# Designing an antibody Fv against cytochrome B561

The target is cytochrome B561 from Pseudomonadota.

Target sequence (residues unprefixed): MLNSTAQIETSNPSRLIRRLCKHWSHKFEVSFDDQQGRIAFGEAQCLLTAGTGSLTAQVQTEDEAQLTRMETVVADHLQRMSADETFNFVWQR

Starting Fv (heavy chain H:, light chain L:, each numbered sequentially): VH: QVQLVQSGAEVKKPGSSVKVSCKASGYTFTDYDISWVRQAPGQGLEYLGYILILVKPKNYNDKFKGRVTITADKSTSTAYMELSSLRSEDTAVYYCARGEGIEEEIPFDVWGQGTMVTVSS VL: DVVMTQSPLSLPVTLGQPASISCRSSQSVVLDDNDSLLYWFQQRPGQSPRRLIYKASNRDSGVPDRFSGSGSGTDFTLKISRVEAEDVGVYYCMQDLHQPATFGQGTKLEIK

Backbone model:
């Protein structure tokens, strides 16, 4: 398993967790509450953790090509889940 | 040109299996799902399931769970649908179609030509 | 499973007259407050299905403008403003929000 983690500043991390998990619940197995979210993409997963004024996203995949692609997918979707915040994703592997 | 080309017609006996192929060309195979849909003679469309090529989650219609297997080979850009324990009710045209994928493209824009599977004694 | 109910199932129409097909879903098919994941397909005799309308109201490239889709939530309509001979076939609505994707029963359009 390969891992990549990004933390973003947000005024409402729980809302992002709920919106992203609900968005993908039509296609993937998801579980979430106000503090944590998990989305199972098959050979990949995304873990979301709410902090004080922040959200941490962790992507786990089986190979590097999947990881690179899924970093972009998760970042783009989180950005779409906010109407008025702009996020800067710095992925740490 | 974006295309999905399916394997040829098959005649099968009850209790056997069939495996239909769907070769994709003209696009990045890992960007999309491949979905499978069937149509019995004179009947409507029935969804079987899909595979998301990039990370390989699968979802099958519960009606077919245990009998349907959907796979893909990234190196040949080919998806496969296998249906086991065939019955006469499985006589149908089987289609593959391109699904939304992880990028949430607009799905079912490209369909294969269909593969007739006839199950008879 | 989400049940998609089309009405009518058989639609004989006089050439040049309008046609209307209803599709109702047993659950809302709205994603993210805006997009209805509701699609319309045409299947001409002997052919694979062809997508006509995506996200309830958007016409695909190459589809004549006499075809239009409308509705949201659970109630959707496909309209053909003036039926032509080439429009003969079966029309299906499909939802792709709730797994598994499900189709309506089909509406067979025929010329009287």
């Amino acid at each position: 398993m390969l891992n990549s983690t990004a933390q973003i500043e947000t005024s409402n991390p729980s809302r992002l967790i709920r919106r992203l998990c609900k968005h993908w619940s039509h296609k993937f197995e998801v579980s979430f509450d106000d503090q944590q979210g998990r989305i199972a993409f098959g050979e990949a997963q995304c873990l979301l953790t709410a902090g004080t004024g922040s959200l941490t996203a962790q992507v786990q995949t089986e190979d590097e090509a999947q990881l690179t692609r899924m970093e972009t997918v998760v970042a783009d979707h989180l950005q779409r889940m906010s109407a008025d915040e702009t996020f800067n994703f710095v992925w740490q592997r | 040109q974006v295309q999905l080309v399916q394997s040829g017609a098959e005649v099968k006996k009850p209790g056997s299996s069939v495996k239909v192929s769907c070769k994709a060309s003209g696009y990045t195979f890992t960007d999309y799902d491949i979905s499978w849909v069937r149509q019995a003679p004179g009947q409507g469309l029935e969804y079987l399931g899909y595979i998301l090529i990039l990370v390989k989650p699968k979802n099958y219609n519960d009606k077919f769970k245990g009998r349907v297997t959907i796979t893909a080979d990234k190196s040949t850009s080919t998806a496969y649908m296998e249906l086991s324990s065939l019955r006469s009710e499985d006589t149908a045209v089987y289609y593959c179609a391109r699904g939304e994928g992880i990028e949430e493209e607009i799905p079912f824009d490209v369909w294969g030509q269909g593969t007739m599977v006839t199950v008879s004694s | 499973d989400v049940v998609m109910t089309q009405s009518p199932l058989s639609l004989p129409v006089t050439l040049g007259q309008p046609a209307s097909i209803s599709c109702r879903s047993s659950q809302s098919v709205v994603l993210d407050d805006n997009d209805s994941l509701l699609y319309w397909f045409q299947q001409r005799p002997g052919q694979s299905p062809r997508r006509l309308i995506y996200k309830a109201s958007n016409r695909d490239s190459g589809v004549p403008d006499r075809f239009s889709g409308s509705g949201s939530g659970t109630d959707f309509t496909l309209k053909i403003s003036r039926v032509e001979a080439e429009d003969v076939g079966v029309y299906y609505c499909m939802q792709d929000l709730h797994q598994p994707a499900t189709f309506g029963q089909g509406t067979k359009l025929e010329i009287k």

All structures and binding effects here are computed, and only experiments could confirm them.

## Round 1: H:D31I

With H:D31I, predicted affinity for the target falls steeply. H:D31, in CDR-H1, forms a salt bridge with the target's R69. Isoleucine rests against Q66 and R69 but cannot pair with a charge, and elsewhere H:E100 loses its salt bridge to K27. Nonpolar contact seems a poor exchange for these charge pairs. The starting design remains the incumbent, the best design so far.

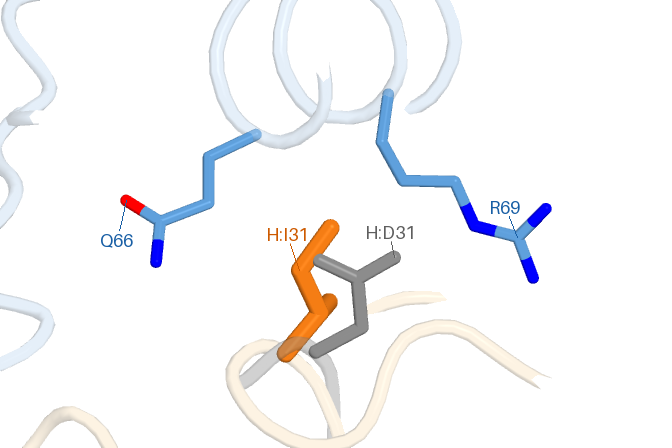
H:D31I beside Q66 and R69, with the old binder laid onto the new pose, the old side chain gray, the new one orange and target residues blue. Throughout, dashed lines are the polar contacts of just the one model drawn; the description keeps to bonds found in a majority of the models.

## Round 2: H:V55Y

The binder bearing H:V55Y is predicted to hold the target less well than the incumbent. In CDR-H2, H:V55 nestles among F41, A44, Q66 and M70 while its backbone hydrogen-bonds to that of E43. Tyrosine keeps those side-chain neighbours, but the backbone bond disappears and the pose shifts. The ring may be too large to let the loop sit as before. Valine stays.

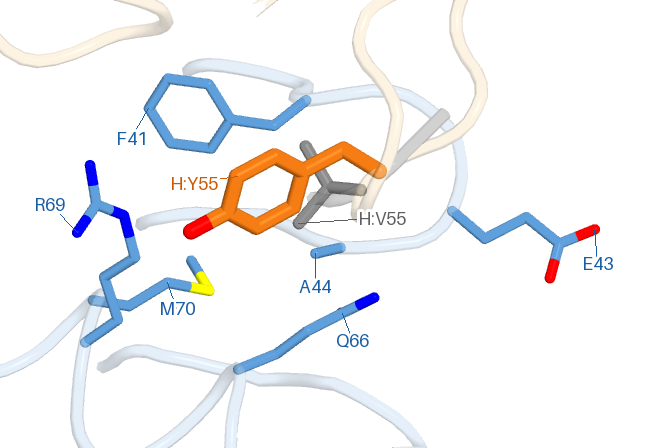
H:V55Y among target residues F41, E43, A44, Q66 and M70.

## Round 3: H:V55W

Put simply, H:V55W loosens the modelled binding. Tryptophan reaches F41, Q66, R69 and M70, but gives up valine's contact with A44 and the backbone bond to E43. H:I102 also loses touch with M70. Both aromatics cost the same backbone bond, which suggests that fit matters more here than added hydrophobic surface. The change is dropped.

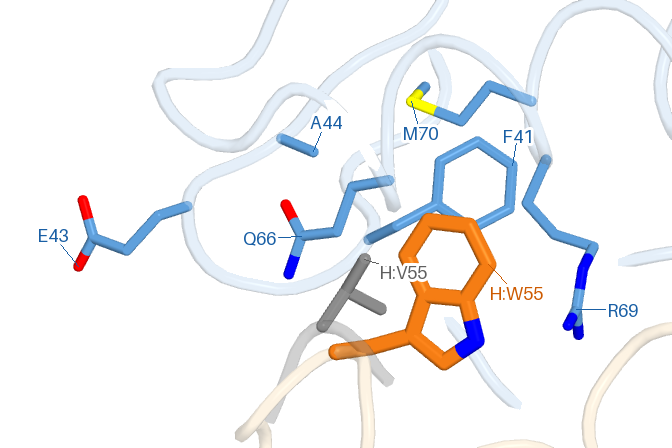
H:V55W with F41, E43, A44, Q66, R69 and M70 of the target.

## Round 4: H:L54Y

The expectation is that H:L54Y greatly weakens binding. This CDR-H2 leucine lies against Q66 and R69, and its backbone hydrogen-bonds to Q66. Tyrosine retains only the R69 contact. H:K56 gains a salt bridge to E43, while H:E100 loses its own to K27. A rigid ring probably fits beside Q66 less well than leucine, which is kept.

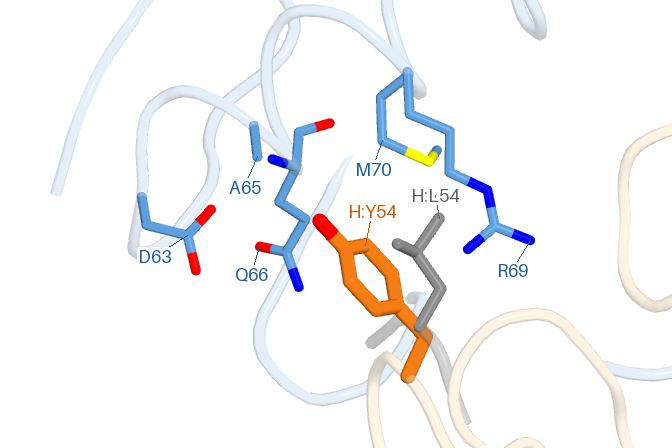
H:L54Y near target residues Q66, R69 and M70.

## Round 5: H:K56R

With H:K56R, computed affinity stays about where it was. The CDR-H2 lysine touches E43, and arginine keeps that contact while adding a salt bridge. An extra charge pair need not help, perhaps because the partners must give up favourable interactions with water to form it. The incumbent keeps lysine.

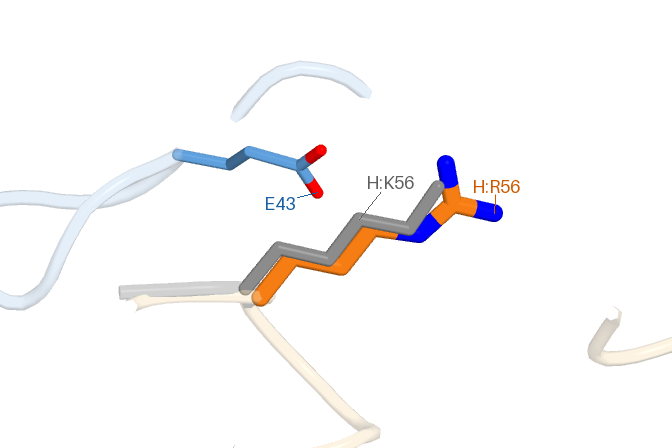
H:K56R next to the target's E43.

## Round 6: H:E104H

The binder bearing H:E104H is expected to stick about as well as the incumbent. In CDR-H3, H:E104 hydrogen-bonds to H23, W24 and H77 and forms a salt bridge with R80, whereas histidine makes no lasting contact. New contacts may compensate: H:T30 with R69, H:E103 with V73 and H:E105 with H23. A well-connected residue can thus be replaceable, although glutamate is retained.

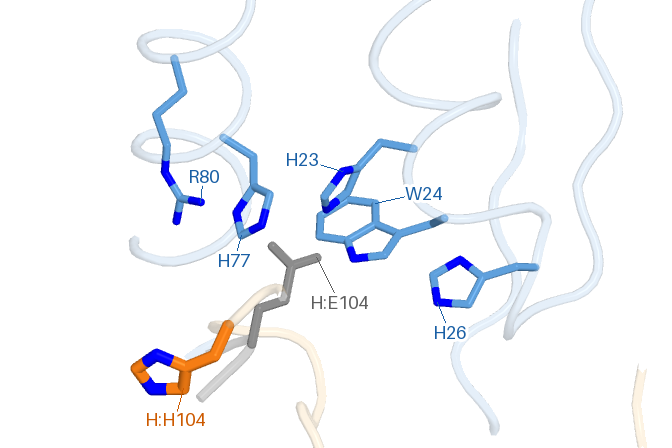
H:E104H with target residues H23, W24, H77 and R80.

## Round 7: L:L31H

Put simply, L:L31H is predicted to make this binder stick more tightly. The CDR-L1 leucine only grazes H23. Histidine settles against both H23 and H26 and hydrogen-bonds to the H23 backbone. Its ring offers a flat surface together with polar nitrogens, which plausibly suits this histidine pair.

Elsewhere, H:I102 reaches W24, the H:E103 backbone bonds to R80 and H:E105 bonds to H26, while K27 loses contacts that include its salt bridge with H:D33. This design becomes the incumbent.

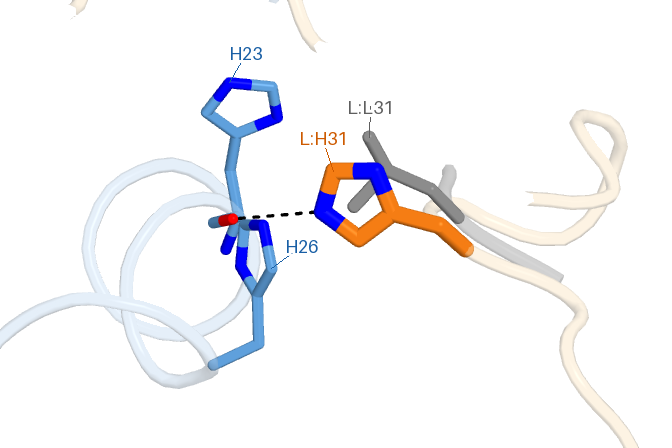
L:L31H beside the target's H23 and H26.

## Round 8: H:I102M

The prediction is that H:I102M leaves binding essentially unchanged. From CDR-H3, H:I102 sits in a hydrophobic patch formed by W24, F28, F41, M70 and V73. Methionine touches the same residues, presumably because its flexible, nonpolar chain adapts to the same space. Isoleucine stays.

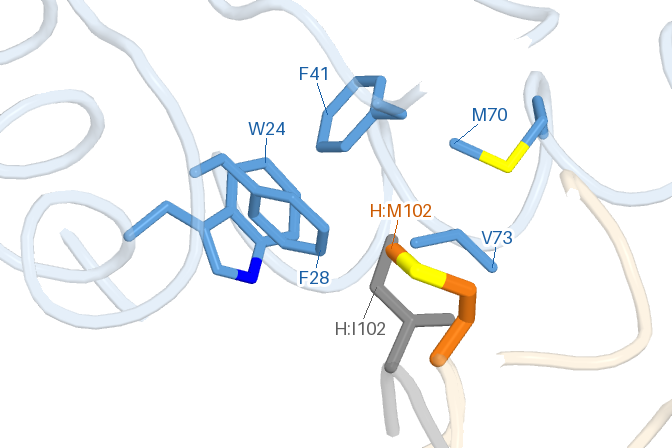
H:I102M amid target residues W24, F28, F41, M70 and V73.

## Round 9: H:I102Y

With H:I102Y, affinity is expected to drop sharply. Tyrosine still meets F28, F41, M70 and V73, and makes backbone hydrogen bonds with W24 and H77. However, its neighbour H:E103 loses both the salt bridge to R69 and the backbone bond to R80. Accommodating a bulky ring with a polar tip may disturb the loop in a way methionine does not. The change is discarded.

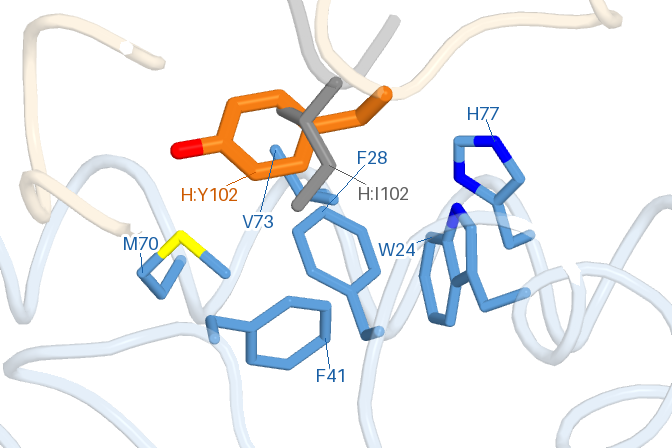
H:I102Y with W24, F28, F41, M70, V73 and H77 of the target.

## Round 10: H:V55Y

The binder bearing H:V55Y, now alongside L:H31, is modelled as sticking far less well than the incumbent. The backbone bond to E43 again disappears, this time together with the A44 contact, and both H:L54 and H:I102 lose touch with M70. This supports the inference that a large ring here unsettles its surroundings. Valine is kept.

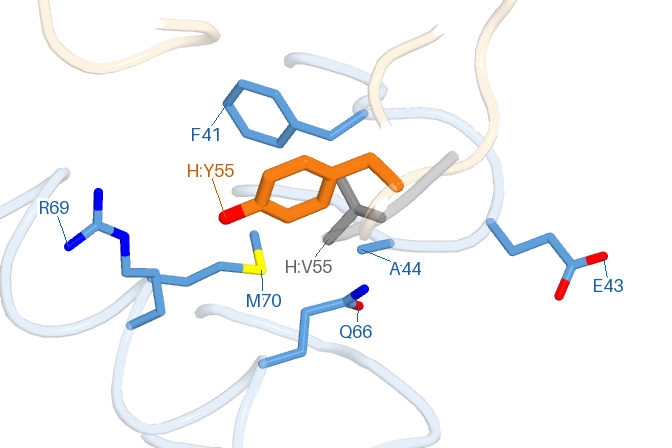
H:V55Y shown with target residues F41, E43, A44, Q66 and M70.

## Round 11: L:D32L

In short, L:D32L weakens the predicted grip on the target. L:D32, in CDR-L1, touches H23 and hydrogen-bonds to it. Leucine lies against R19 and H23, but its side chain cannot form that bond. H:D33 regains its salt bridge to K27, while H:I102 loses W24. A small polar group seems better suited here, and aspartate remains.

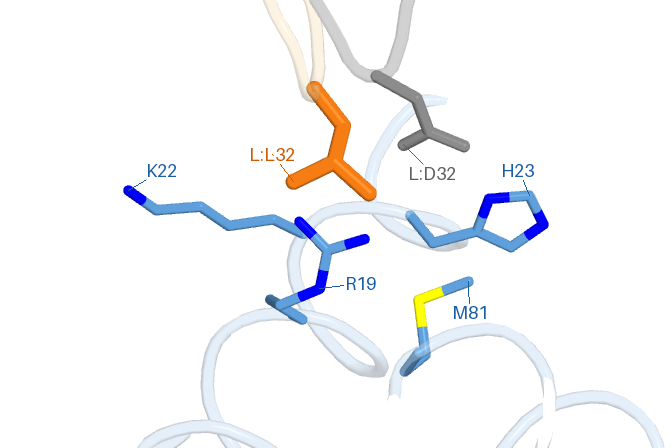
L:D32L near the target's R19, K22 and H23.

## Round 12: L:D32Y

The expectation is that L:D32Y weakens binding. Tyrosine rests on R19 and K22 and leaves H23, while H:E105 loses its bonds to H26 and K27. Both replacements at L:32 remove a negative charge and the hydrogen bond to H23, so either loss could be responsible. The incumbent stands.

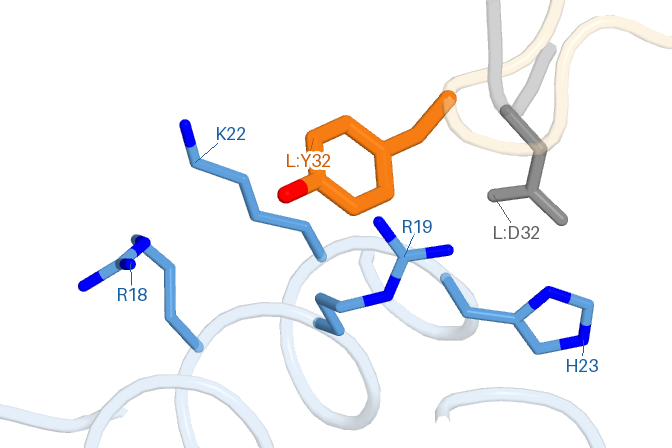
L:D32Y with target residues R18, R19, K22 and H23.

## Round 13: L:D96G

With L:D96G, modelled affinity stays put. This CDR-L3 aspartate only brushes H26, and the same is true of glycine. The side chain appears to contribute little at the edge of the interface. The change is not carried forward.

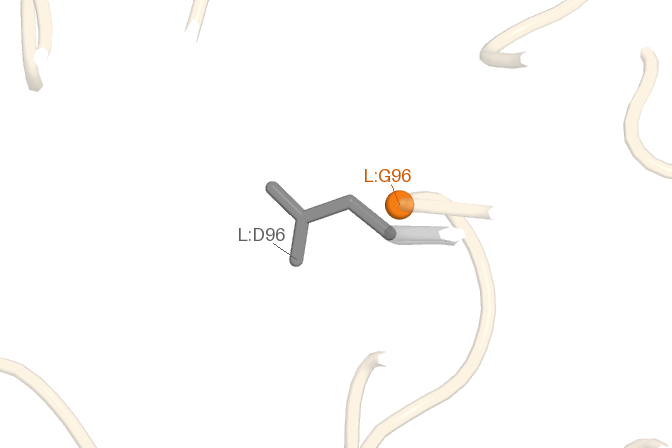
L:D96G, with no target residue near enough to be drawn.

## Round 14: H:E104D

The binder bearing H:E104D is predicted to hold on about as well as the incumbent. By now the glutamate's only contact is its salt bridge to R80. Aspartate, shorter by one carbon, has no persistent partner on the target. As in round 6, that bridge looks dispensable. Glutamate stays.

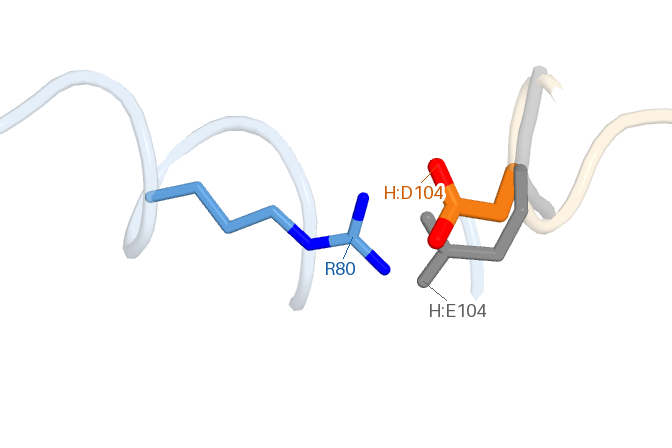
H:E104D and the target's R80.

## Round 15: H:I102L

Put simply, H:I102L leaves computed binding much as before. Leucine keeps F28, F41, M70 and V73 but misses W24. Around K27, salt bridges from H:D33 and H:E100 appear as a backbone bond from H:G101 goes. The patch apparently accepts several nonpolar side chains of about this size. The incumbent keeps isoleucine.

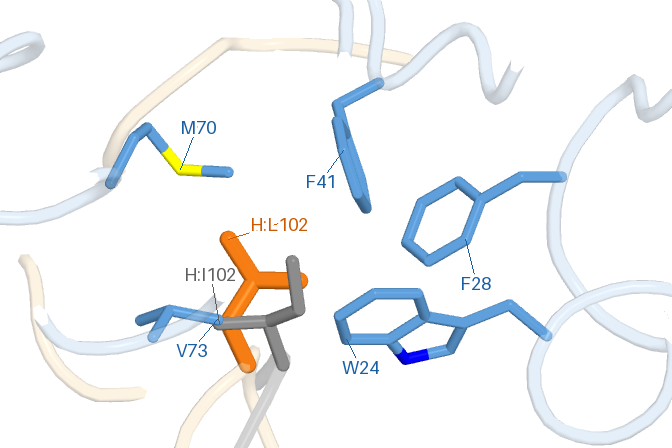
H:I102L among W24, F28, F41, M70 and V73 of the target.

## Round 16: L:H31N

The prediction is that L:H31N weakens binding severely. Asparagine keeps neither histidine's contacts with H23 and H26 nor its bond to the H23 backbone. Next door, L:D32 loses its hydrogen bond to H23, although L:D33 picks up H23 and R19. Polarity alone seems insufficient at L:31, as nonpolar bulk was with leucine. Histidine, which offers both surface and hydrogen bonding, is retained.

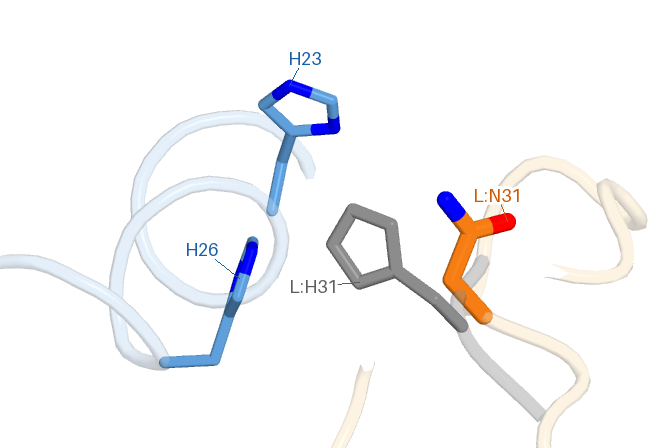
L:H31N beside target residues H23 and H26.

## Round 17: H:P57N

With H:P57N, affinity is predicted to rise. The CDR-H2 proline touches F28, F41 and G42, and asparagine only F28, so the local contacts do not explain the gain. Elsewhere, H:D33 and H:E100 form salt bridges to K27 and H:Y50 leans against it, while H:V55 loses Q66 and H:I102 loses W24.

Removing proline's backbone constraint may let the loop settle differently. The K27 contacts are unlikely to be the whole reason, since they also appear in round 15 without benefit. This design becomes the incumbent.

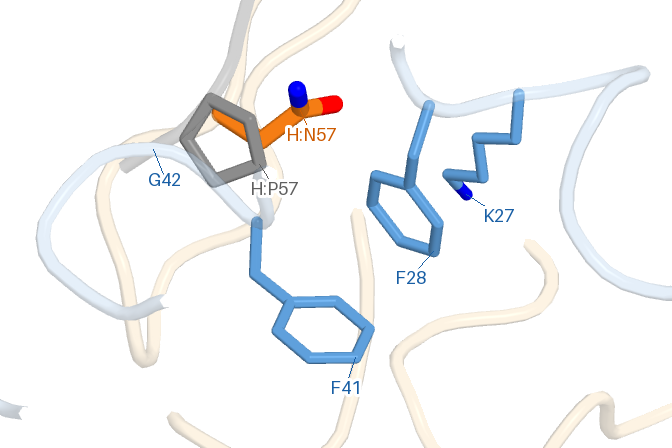
H:P57N with the target's K27, F28, F41 and G42.

## Round 18: H:E103Q

The binder bearing H:E103Q is expected to stick about as well as the incumbent. This CDR-H3 glutamate forms a salt bridge with R69. Neutral glutamine instead hydrogen-bonds to D76 and, through its backbone, to R80. With both acidic and basic target residues within reach, one set of polar contacts seems to substitute for another. Glutamate is kept.

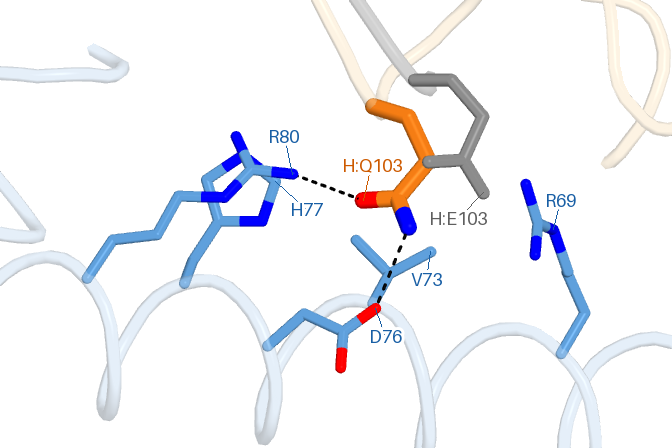
H:E103Q near target residues R69, D76 and R80.

## The resulting design

The best design overall carries L:L31H and H:P57N. It is predicted to bind far better than the start, and its interface is modelled with confidence.

Final sequence: VH: QVQLVQSGAEVKKPGSSVKVSCKASGYTFTDYDISWVRQAPGQGLEYLGYILILVKNKNYNDKFKGRVTITADKSTSTAYMELSSLRSEDTAVYYCARGEGIEEEIPFDVWGQGTMVTVSS VL: DVVMTQSPLSLPVTLGQPASISCRSSQSVVHDDNDSLLYWFQQRPGQSPRRLIYKASNRDSGVPDRFSGSGSGTDFTLKISRVEAEDVGVYYCMQDLHQPATFGQGTKLEIK

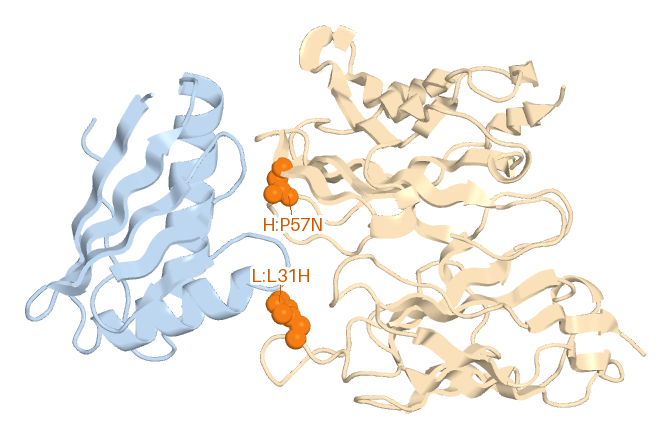
The whole final complex, with the target pale blue, the binder pale orange and the side chains changed by L:L31H and H:P57N as orange spheres.

## What this target wants from a binder

The predictions favor moderately sized aliphatic side chains on and around the hydrophobic patch of F28, F41, M70 and V73. That means isoleucine, leucine or methionine at H:102, valine at H:55 and leucine at H:54, with the backbone bonds to E43 and Q66 intact. At nearby H:57 they prefer asparagine to proline, for reasons that remain uncertain.

Around this patch they favor specific polar partners: histidine at L:31 against H23 and H26, aspartate at L:32 for H23, and aspartate at H:31 for R69. H:D33 and H:E100 pair with K27 in the final model, though neither is tested directly. H:56, H:103, H:104 and L:96 tolerate the changes tried without gaining from them.

The changes to avoid, by these predictions, are large aromatics at H:54, H:55 and H:102, hydrophobic replacements for H:D31 or L:D32, and loss of the histidine ring at L:31.